# A nanobody meets a four helix bundle

The target is a bacterial four helix bundle protein.

Target sequence: MANIEIMKQIIRSSGSVGANYIEANEALSKKDFAMRVKICRKEAKESRYWLKLIEVMGEDTEKRRQSLINEATELMKIFGSIVEKVK

Starting nanobody, numbered sequentially along the chain: QVQLQESGGGLVQPGGSLRLSCAASGSDFIAYIMGWYRQVPGKERELVATISRRGTTIFADSARGRFTISRGNAKNTVYLQMNNLKPEDTAVYYCWSLVLSPFSPVTWGQGTQVTVSS

The predicted pose of the binder on its target:
């Protein structure tokens, strides 16, 4: 039961990263670009949070979970670097 | 899947110029945001420049005014023109593409060495 709700949140937040990333690439100004990337960072951070909470069964699934946590962490760092350099 | 191949690194004297190239190949248009990071030994990778599909550019303070980033006519090639190079620009330069997919959200090239010394 709780895992189903956590999975829904992962799907929502990861989907939001993708949608805002697409919007960032179509942005007509640095300000709009930065705003979309900030949202991407926030949603990647949220995705990582939900991935840390989800319970999985089996060694292969646990490896996939940890791999996705690492990917979300890398996204947070990249999005953060981009936001820092917008001036 | 997107694969990145860098070229154009080398040894130059202070004040010189280099042009780095990065060719992206893959099945689709997944590589929307592309750019360059660099890594000095013993330090973390740092952003140098990014360019979006529409041409929005972001530069690190150290690169602003000296470096230019552009996309080629084929859309999947990016160039980093580095002018007035300084010894502190010595690093391995990595091309990267921000690809949001379930399997590989970020793609990195293998790196190309840039050395600036007298």
């Amino acid at each position: 039961m709780a895992n189903i709700e956590i999975m829904k949140q992962i799907i929502r937040s990861s989907g939001s990263v993708g949608a805002n990333y697409i919007e960032a690439n179509e942005a007509l100004s640095k300000k709009d670009f930065a705003m979309r990337v900030k949202i991407c960072r926030k949603e990647a951070k949220e995705s990582r949070y939900w991935l840390k909470l989800i319970e999985v069964m089996g060694e292969d699934t646990e490896k996939r979970r940890q791999s996705l946590i690492n990917e979300a962490t890398e996204l947070m760092k990249i999005f953060g670097s981009i936001v820092e350099k917008v001036k | 899947q997107v694969q990145l191949q860098e070229s154009g690194g080398g040894l130059v004297q202070p004040g010189g110029s280099l042009r780095l190239s990065c060719a992206a190949s893959g099945s689709d248009f997944i590589a929307y945001i592309m750019g360059w990071y660099r890594q000095v030994p013993g330090k973390e990778r740092e952003l140098v420049a990014t360019i979006s599909r529409r041409g929005t550019t972001i530069f690190a303070d150290s690169a602003r005014g000296r470096f230019t980033i552009s996309r080629g006519n084929a859309k999947n090639t990016v160039y980093l023109q580095m002018n007035n190079l300084k010894p502190e620009d010595t690093a391995v330069y990595y091309c990267w593409s921000l690809v949001l997919s379930p399997f590989s959200p970020v793609t990195w090239g293998q790196g190309t060495q840039v050395t600036v010394s007298s």

Every structure and effect described here is a computational prediction, with no measurement behind it.

## CDR1 and its neighboring loops

The first mutant is Y32N+I33L, in CDR1. The starting design cannot be placed reliably on the target, so neither old residue has known contacts. The predicted change in binding is a large increase, and this becomes the baseline. N32 rests against target Y21 and N25, while L33 hydrogen-bonds to both through its backbone and packs against target Y21 and F33. Leucine plausibly suits these aromatic rings, though the two substitutions share the credit.

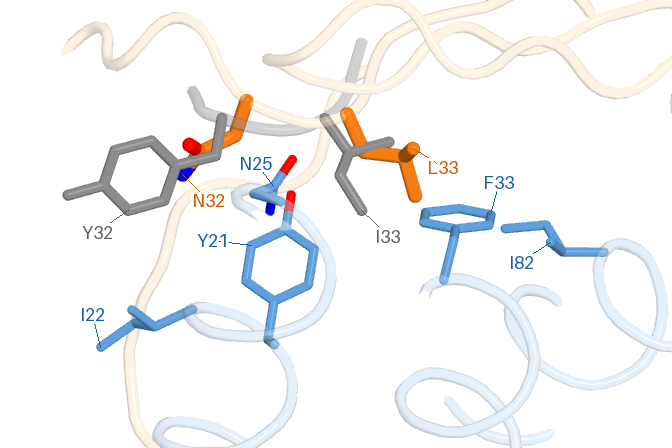
Y32N+I33L near target Y21, N25 and F33, with old side chains in gray, new ones in orange and target residues in blue. Each close-up shows one of several predicted models, with close polar atoms joined by dashes; the text counts only contacts that most of the models share.

Next is I58V+F103G. In CDR2, I58 lies against target K30, F33, K85 and V86, and in CDR3, F103 meets target S14, S47 and A72. The complex is likely much looser than the baseline's. V58 no longer reaches K30, and G103 only grazes target E71. Both substitutions remove nonpolar surface, which may explain the loss.

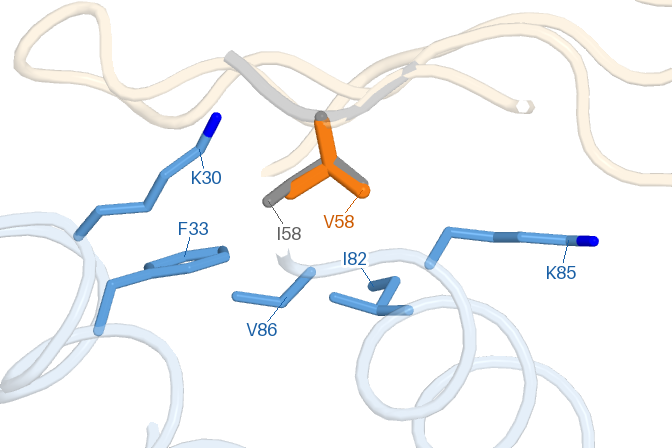
I58V beside target K30, F33, K85 and V86.

N32S+L33A shrinks the CDR1 pair that covers target Y21, N25 and F33. This binder should hold the target far less tightly than the baseline. No dependable pose emerges, perhaps because serine and alanine are too short to cover the rings.

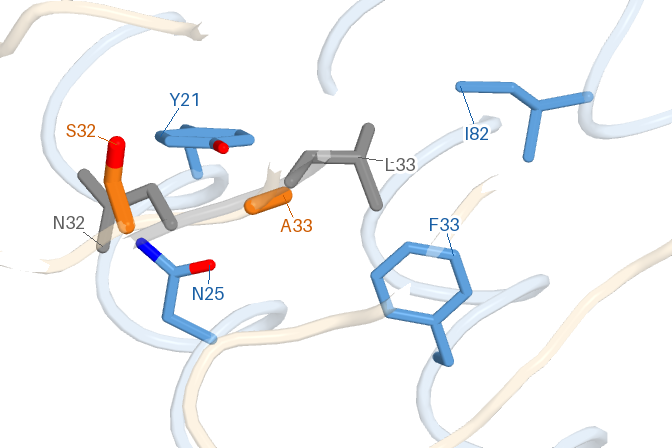
N32S+L33A near target Y21, N25 and F33.

T56I+I58V+F103G repeats the earlier trimming at 58 and 103 and also replaces CDR2's T56, which touches target K30 and F33. Predicted binding rises sharply, and all three substitutions enter the baseline. I56 keeps both contacts and adds target S29, V58 lies on target K85 and V86, and binder R54 picks up target L28. Since the other two substitutions fared badly without it, T56I makes the difference in this background. Isoleucine probably covers the F33 ring and the aliphatic stem of K30 better than threonine does.

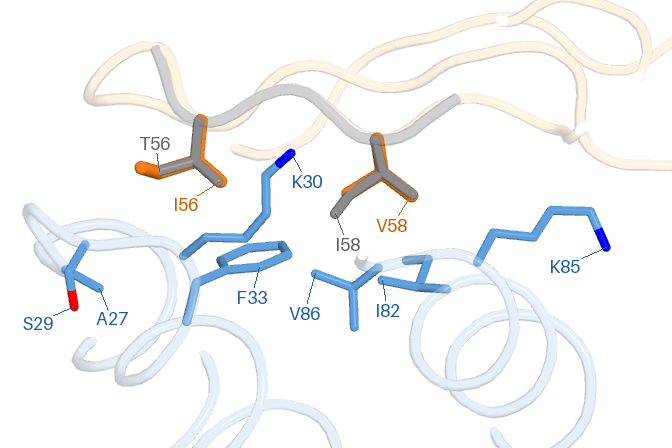
T56I+I58V among target S29, K30, F33, K85 and V86.

In S52M+F59I+G103V, the old S52 sits against target F33, while F59 and G103 just brush target K85 and E71, respectively. The complex is likely far weaker, and its pose becomes uncertain. Methionine may crowd F33, or valine may strain a loop that accommodates glycine, but the effects cannot be separated.

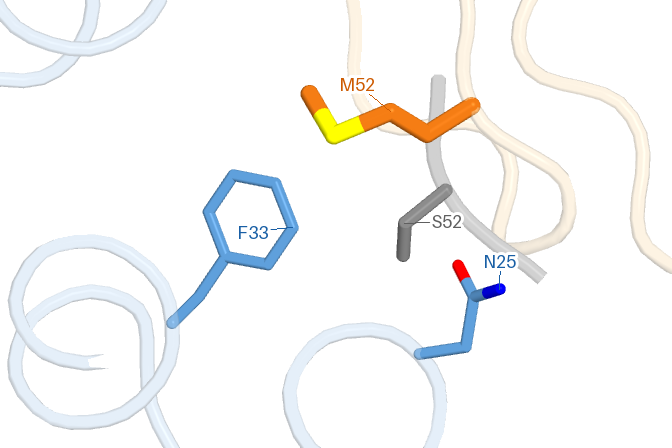
S52M near target N25 and F33.

## Around target Y21, N25 and E26

L33N+R53F replaces the leucine on target Y21 and F33, along with a CDR2 arginine that touches target N25 and forms a salt bridge with E26. The binder should grip much less firmly than the baseline. N33 keeps the backbone hydrogen bonds but loses F33, and F53 lies against E26 with no charge to offer it. Framework residue L47 also leaves target I82. Putting a polar group by the rings and a ring by the acid looks like a poor match at both sites.

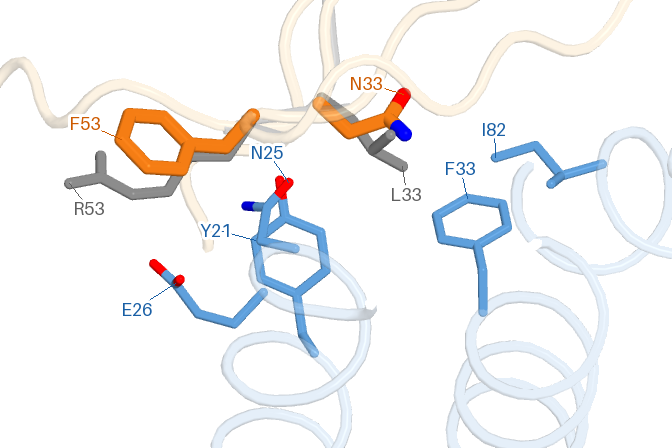
L33N+R53F beside target Y21, N25, E26 and F33.

L33Q+I56T alters two residues that both touch target F33. Binding is predicted to fall steeply, and the binder has no reliable placement. Making both side chains more polar probably leaves that ring without enough hydrophobic cover.

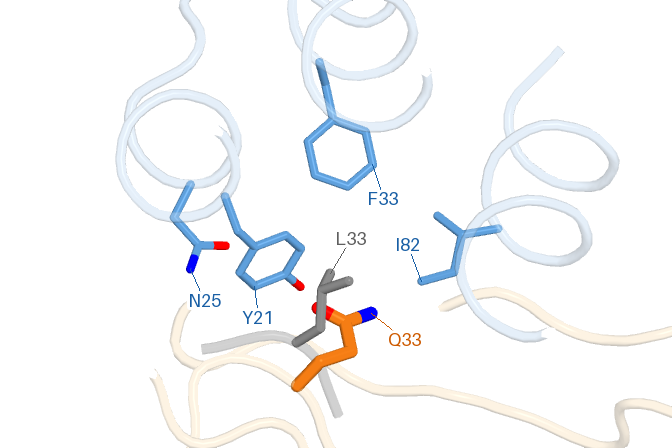
L33Q near target Y21, N25 and F33.

Then comes R54G+L98F. R54 pairs with target E26 and touches L28, while CDR3's L98 packs against target Y21 and F79, with a backbone hydrogen bond to Y21. The complex is likely looser than the baseline's. G54 trades the salt bridge for a backbone hydrogen bond with target N25. F98 adds target L75, but binder L100 loses it. New contacts elsewhere, including a salt bridge from binder D61 to target K85, apparently fail to compensate.

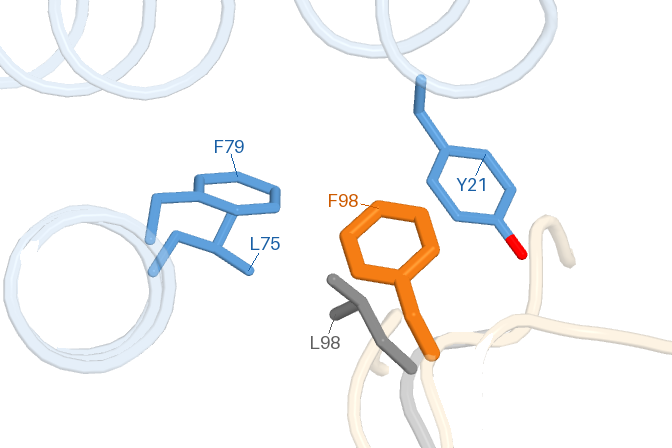
L98F beside target Y21, L75 and F79.

N32Y+L33I restores the original CDR1 pair against target Y21, N25 and F33. This binder should bind less avidly than the baseline. Both positions keep the same partners, so the contacts alone do not explain the drop. The pose does survive, suggesting that the substitutions at 56, 58 and 103 help support it.

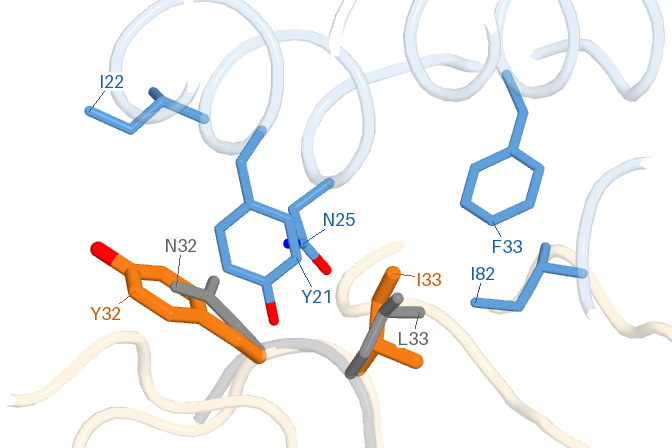
N32Y+L33I near target Y21, N25 and F33.

## CDR2 and the target's C-terminal end

V58W+F59E changes the valine on target K85 and V86 and the phenylalanine that skims K85. The prediction is a large decrease in binding. W58 reaches additional target residues, F33 and I82, but E59 finds no lasting partner. Binder R54 loses target L28, and framework R64 loses its hydrogen bond to the K85 backbone. The bulky indole may gain its contacts by displacing its neighbors.

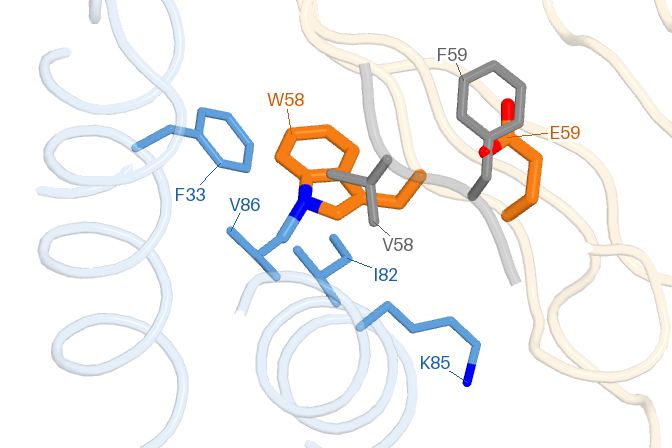
V58W+F59E beside target F33, I82, K85 and V86.

N32L+F59W swaps the asparagine on target Y21 and N25 and again replaces F59, at the fringe of target K85. The complex is likely much less stable. The new residues touch the same partners, but binder R53 stops packing against N25 and R64 again loses the K85 backbone. Small shifts in seating may be responsible, though the contacts do not show which substitution causes them.

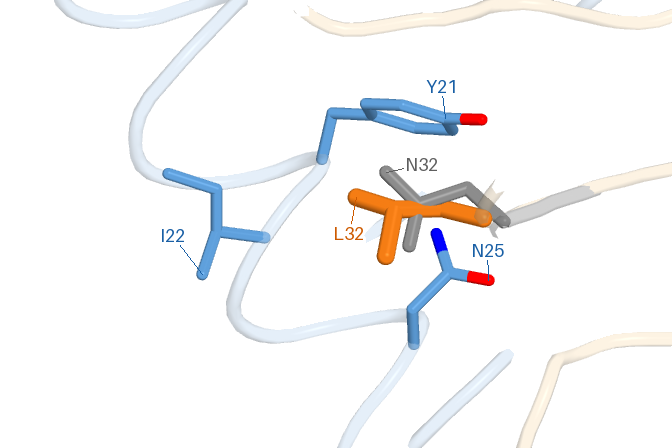
N32L near target Y21, I22 and N25.

## CDR3 and its partners across the interface

S104N+V106N replaces a serine that grazes target E71 and a valine that packs against target E74 and I78. This binder should bind more avidly, and it becomes the baseline. N106 hydrogen-bonds to E74, while N104 only skims that residue. Binder L33, V58 and L98 gain packing against target N25, F33 and I78, respectively, although N32 eases away from Y21. An amide plausibly suits the carboxylate better than valine does, but neither substitution is tested alone.

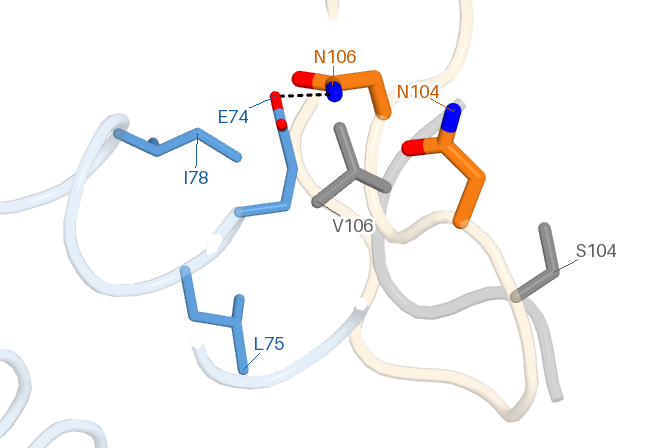
S104N+V106N beside target E74, L75 and I78.

N32Y+I56T reverts two positions: N32, now only lightly touching target Y21 and N25, and I56, on target S29, K30 and F33. Predicted binding drops sharply, and no trustworthy pose remains. The result fits the earlier evidence for isoleucine at 56, although the tyrosine may contribute too.

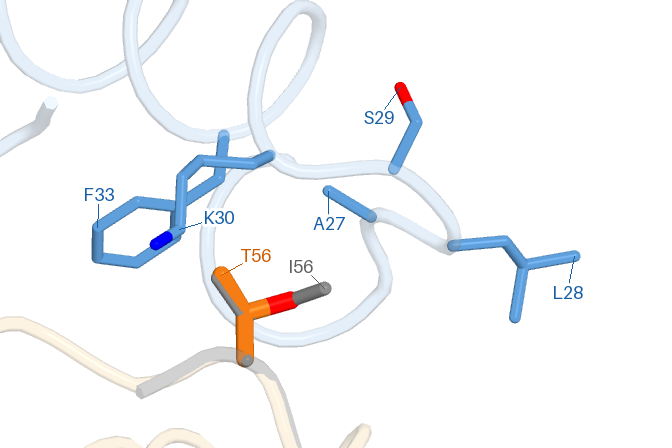
I56T near target S29, K30 and F33, with the mutant laid onto the earlier design's pose.

In S101K+P105Y+N106Q, the old S101 brushes target E71, P105 rests on target E74 and L75, and N106 hydrogen-bonds to E74. The complex is likely about as tight as before, so the baseline stays. Y105 spreads over target E71, E74, L75 and I78, but Q106 loses the hydrogen bond and K101 forms no salt bridge. Binder N32 packs more closely while L47 leaves target S81 and I82. The gains and losses seem to cancel.

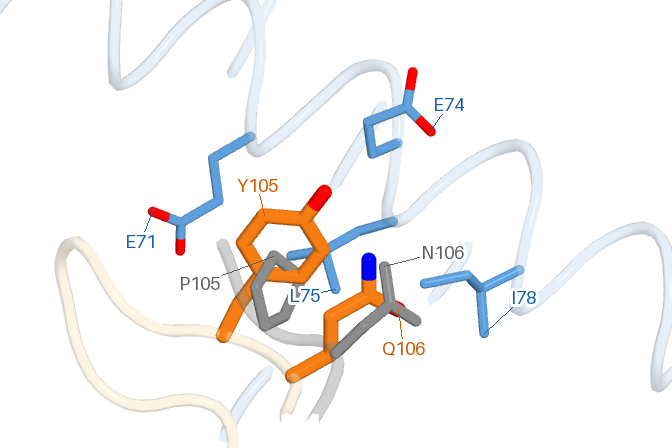
P105Y+N106Q beside target E71, E74, L75 and I78.

L33W+T57D+G103K touches all three loops. L33 packs against target Y21, N25 and F33, while the backbones of T57 and G103 hydrogen-bond to target K30 and E71, respectively. The binder should attach far more weakly, and it cannot be placed with confidence. Tryptophan may be too large for the leucine's site, and putting opposite charges near K30 and E71 does not rescue the combination.

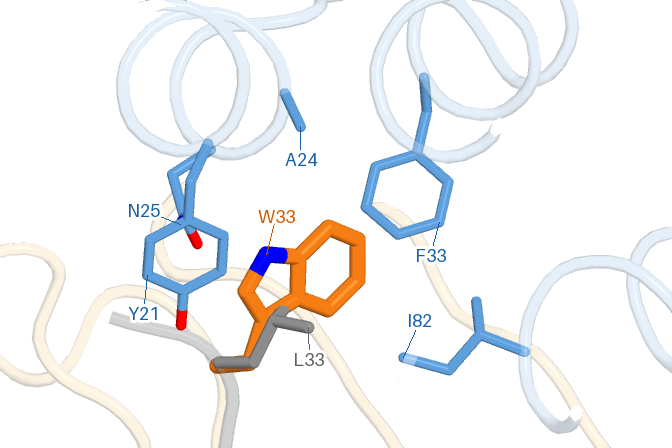
L33W near target Y21, N25 and F33, with the mutant laid onto the earlier design's pose.

L100I+S101E+G103S alters the leucine on target V17, Y21 and L75, plus the two residues beside target E71. The computed effect is a decrease in binding. I100 retains only Y21, E101 has no stable contact, and S103 loses the backbone hydrogen bond. Binder P105 and N106 also let go of target E74. Isoleucine's different branching may shorten its reach, and a glutamate could be unwelcome near these acids.

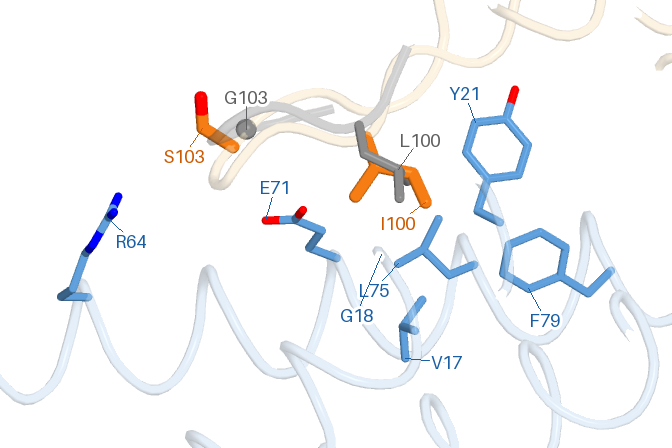
L100I+G103S among target V17, Y21, E71 and L75.

A31G+R54Q+G103P replaces an alanine that skims target N25, the arginine paired with target E26, and the glycine bonded to target E71. The complex is likely far looser. G31 still skims N25, Q54 offers E26 only a neutral hydrogen bond, and P103 loses the bond to E71. Despite a few gains elsewhere, framework L47 and A60 slip off target I82 and K85. The missing charge and proline's lack of a backbone NH are both plausible causes.

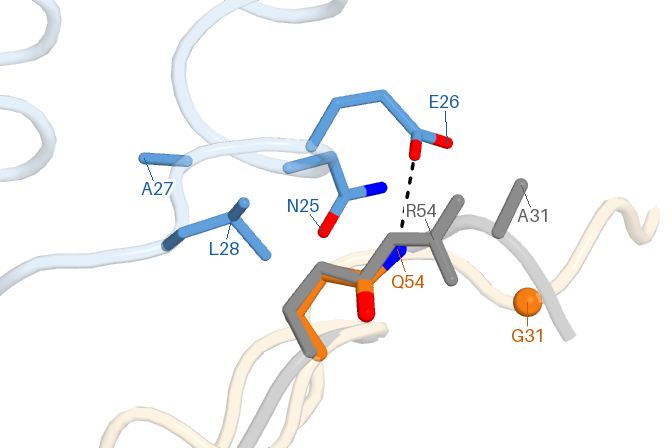
A31G+R54Q near target N25, E26 and L28.

I56Y+W96R+L98S changes I56, on target S29, K30 and F33, and two CDR3 residues: W96, on target I78, and L98, on target Y21, I78 and F79. This binder should bind much less avidly, and it adopts a different pose. Y56 now lies on target F33, I82, K85 and V86, R96 forms salt bridges with target E71 and E74, and S98 has no steady partner. The new charge pairs apparently cannot replace the hydrophobic packing.

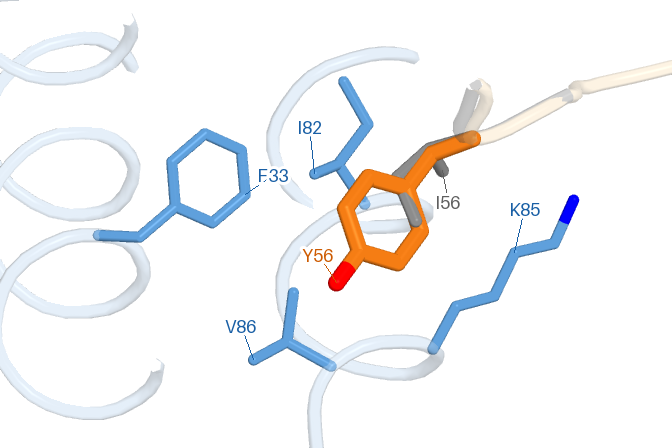
I56Y near target F33, I82, K85 and V86, with the old binder laid onto the new pose.

In R54K+G103H+P105W, the old R54 pairs with target E26, G103 bonds to target E71, and P105 sits on target E74 and L75. Predicted binding declines greatly. K54 preserves the salt bridge, but H103 loses the backbone hydrogen bond. W105 bonds to E71 instead and packs against target S14, E71, A72 and L75. Binder L47 and A60 again leave target I82 and K85 as other contacts form, suggesting that the bulkier loop shifts the whole binder.

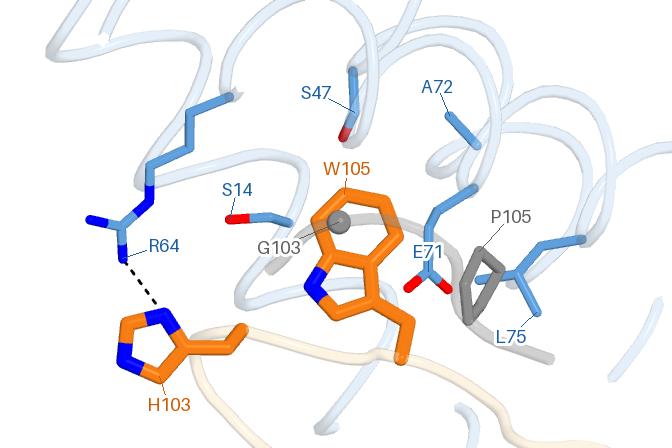
G103H+P105W near target S14, E71, A72 and L75, with the old binder laid onto the new pose.

## What this target wants

The best design is Y32N+I33L+T56I+I58V+F103G+S104N+V106N. It has a confidently modelled interface and is predicted to bind far better than the start.

Final sequence: QVQLQESGGGLVQPGGSLRLSCAASGSDFIANLMGWYRQVPGKERELVATISRRGITVFADSARGRFTISRGNAKNTVYLQMNNLKPEDTAVYYCWSLVLSPGNPNTWGQGTQVTVSS

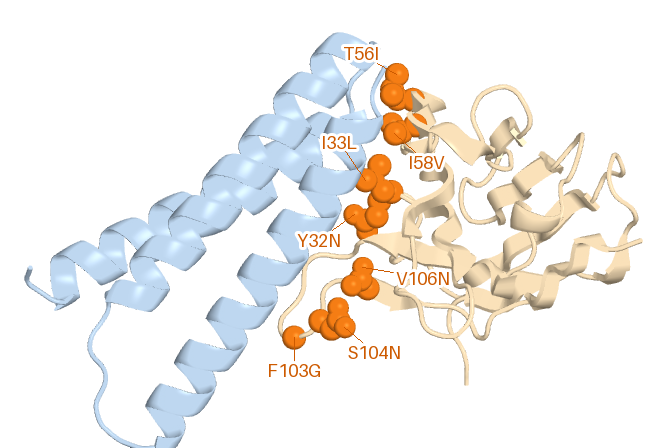
The whole final complex, with the target in pale blue, the binder in pale orange and the side chains that differ from the start as orange spheres.

The predictions favor medium-sized aliphatic side chains around target Y21 and F33. Isoleucine at binder position 56 has the most direct support. The other preferences are inferred from combined substitutions, starting with leucine at 33 and asparagine beside it at 32. Binder W96, L98 and L100 extend the hydrophobic cover over target V17, Y21, L75, I78 and F79, while L47 and V58 cover the stretch from target S81 to V86.

Around that core, the predictions favor polar partners: arginines at binder positions 53 and 54 for target E26, asparagine at 106 for target E74, and framework D61 and R64 near target K85 and K87. Glycine at 103 works alongside I56 and, in the best design, bonds to target E71 through its backbone.

They disfavor combinations that shrink the hydrophobic core or make it polar, remove the charges facing target E26, or add bulk at binder positions 33, 52, 58 or 103. A larger side chain often touches more of the target, but those extra contacts tend to come at the expense of others.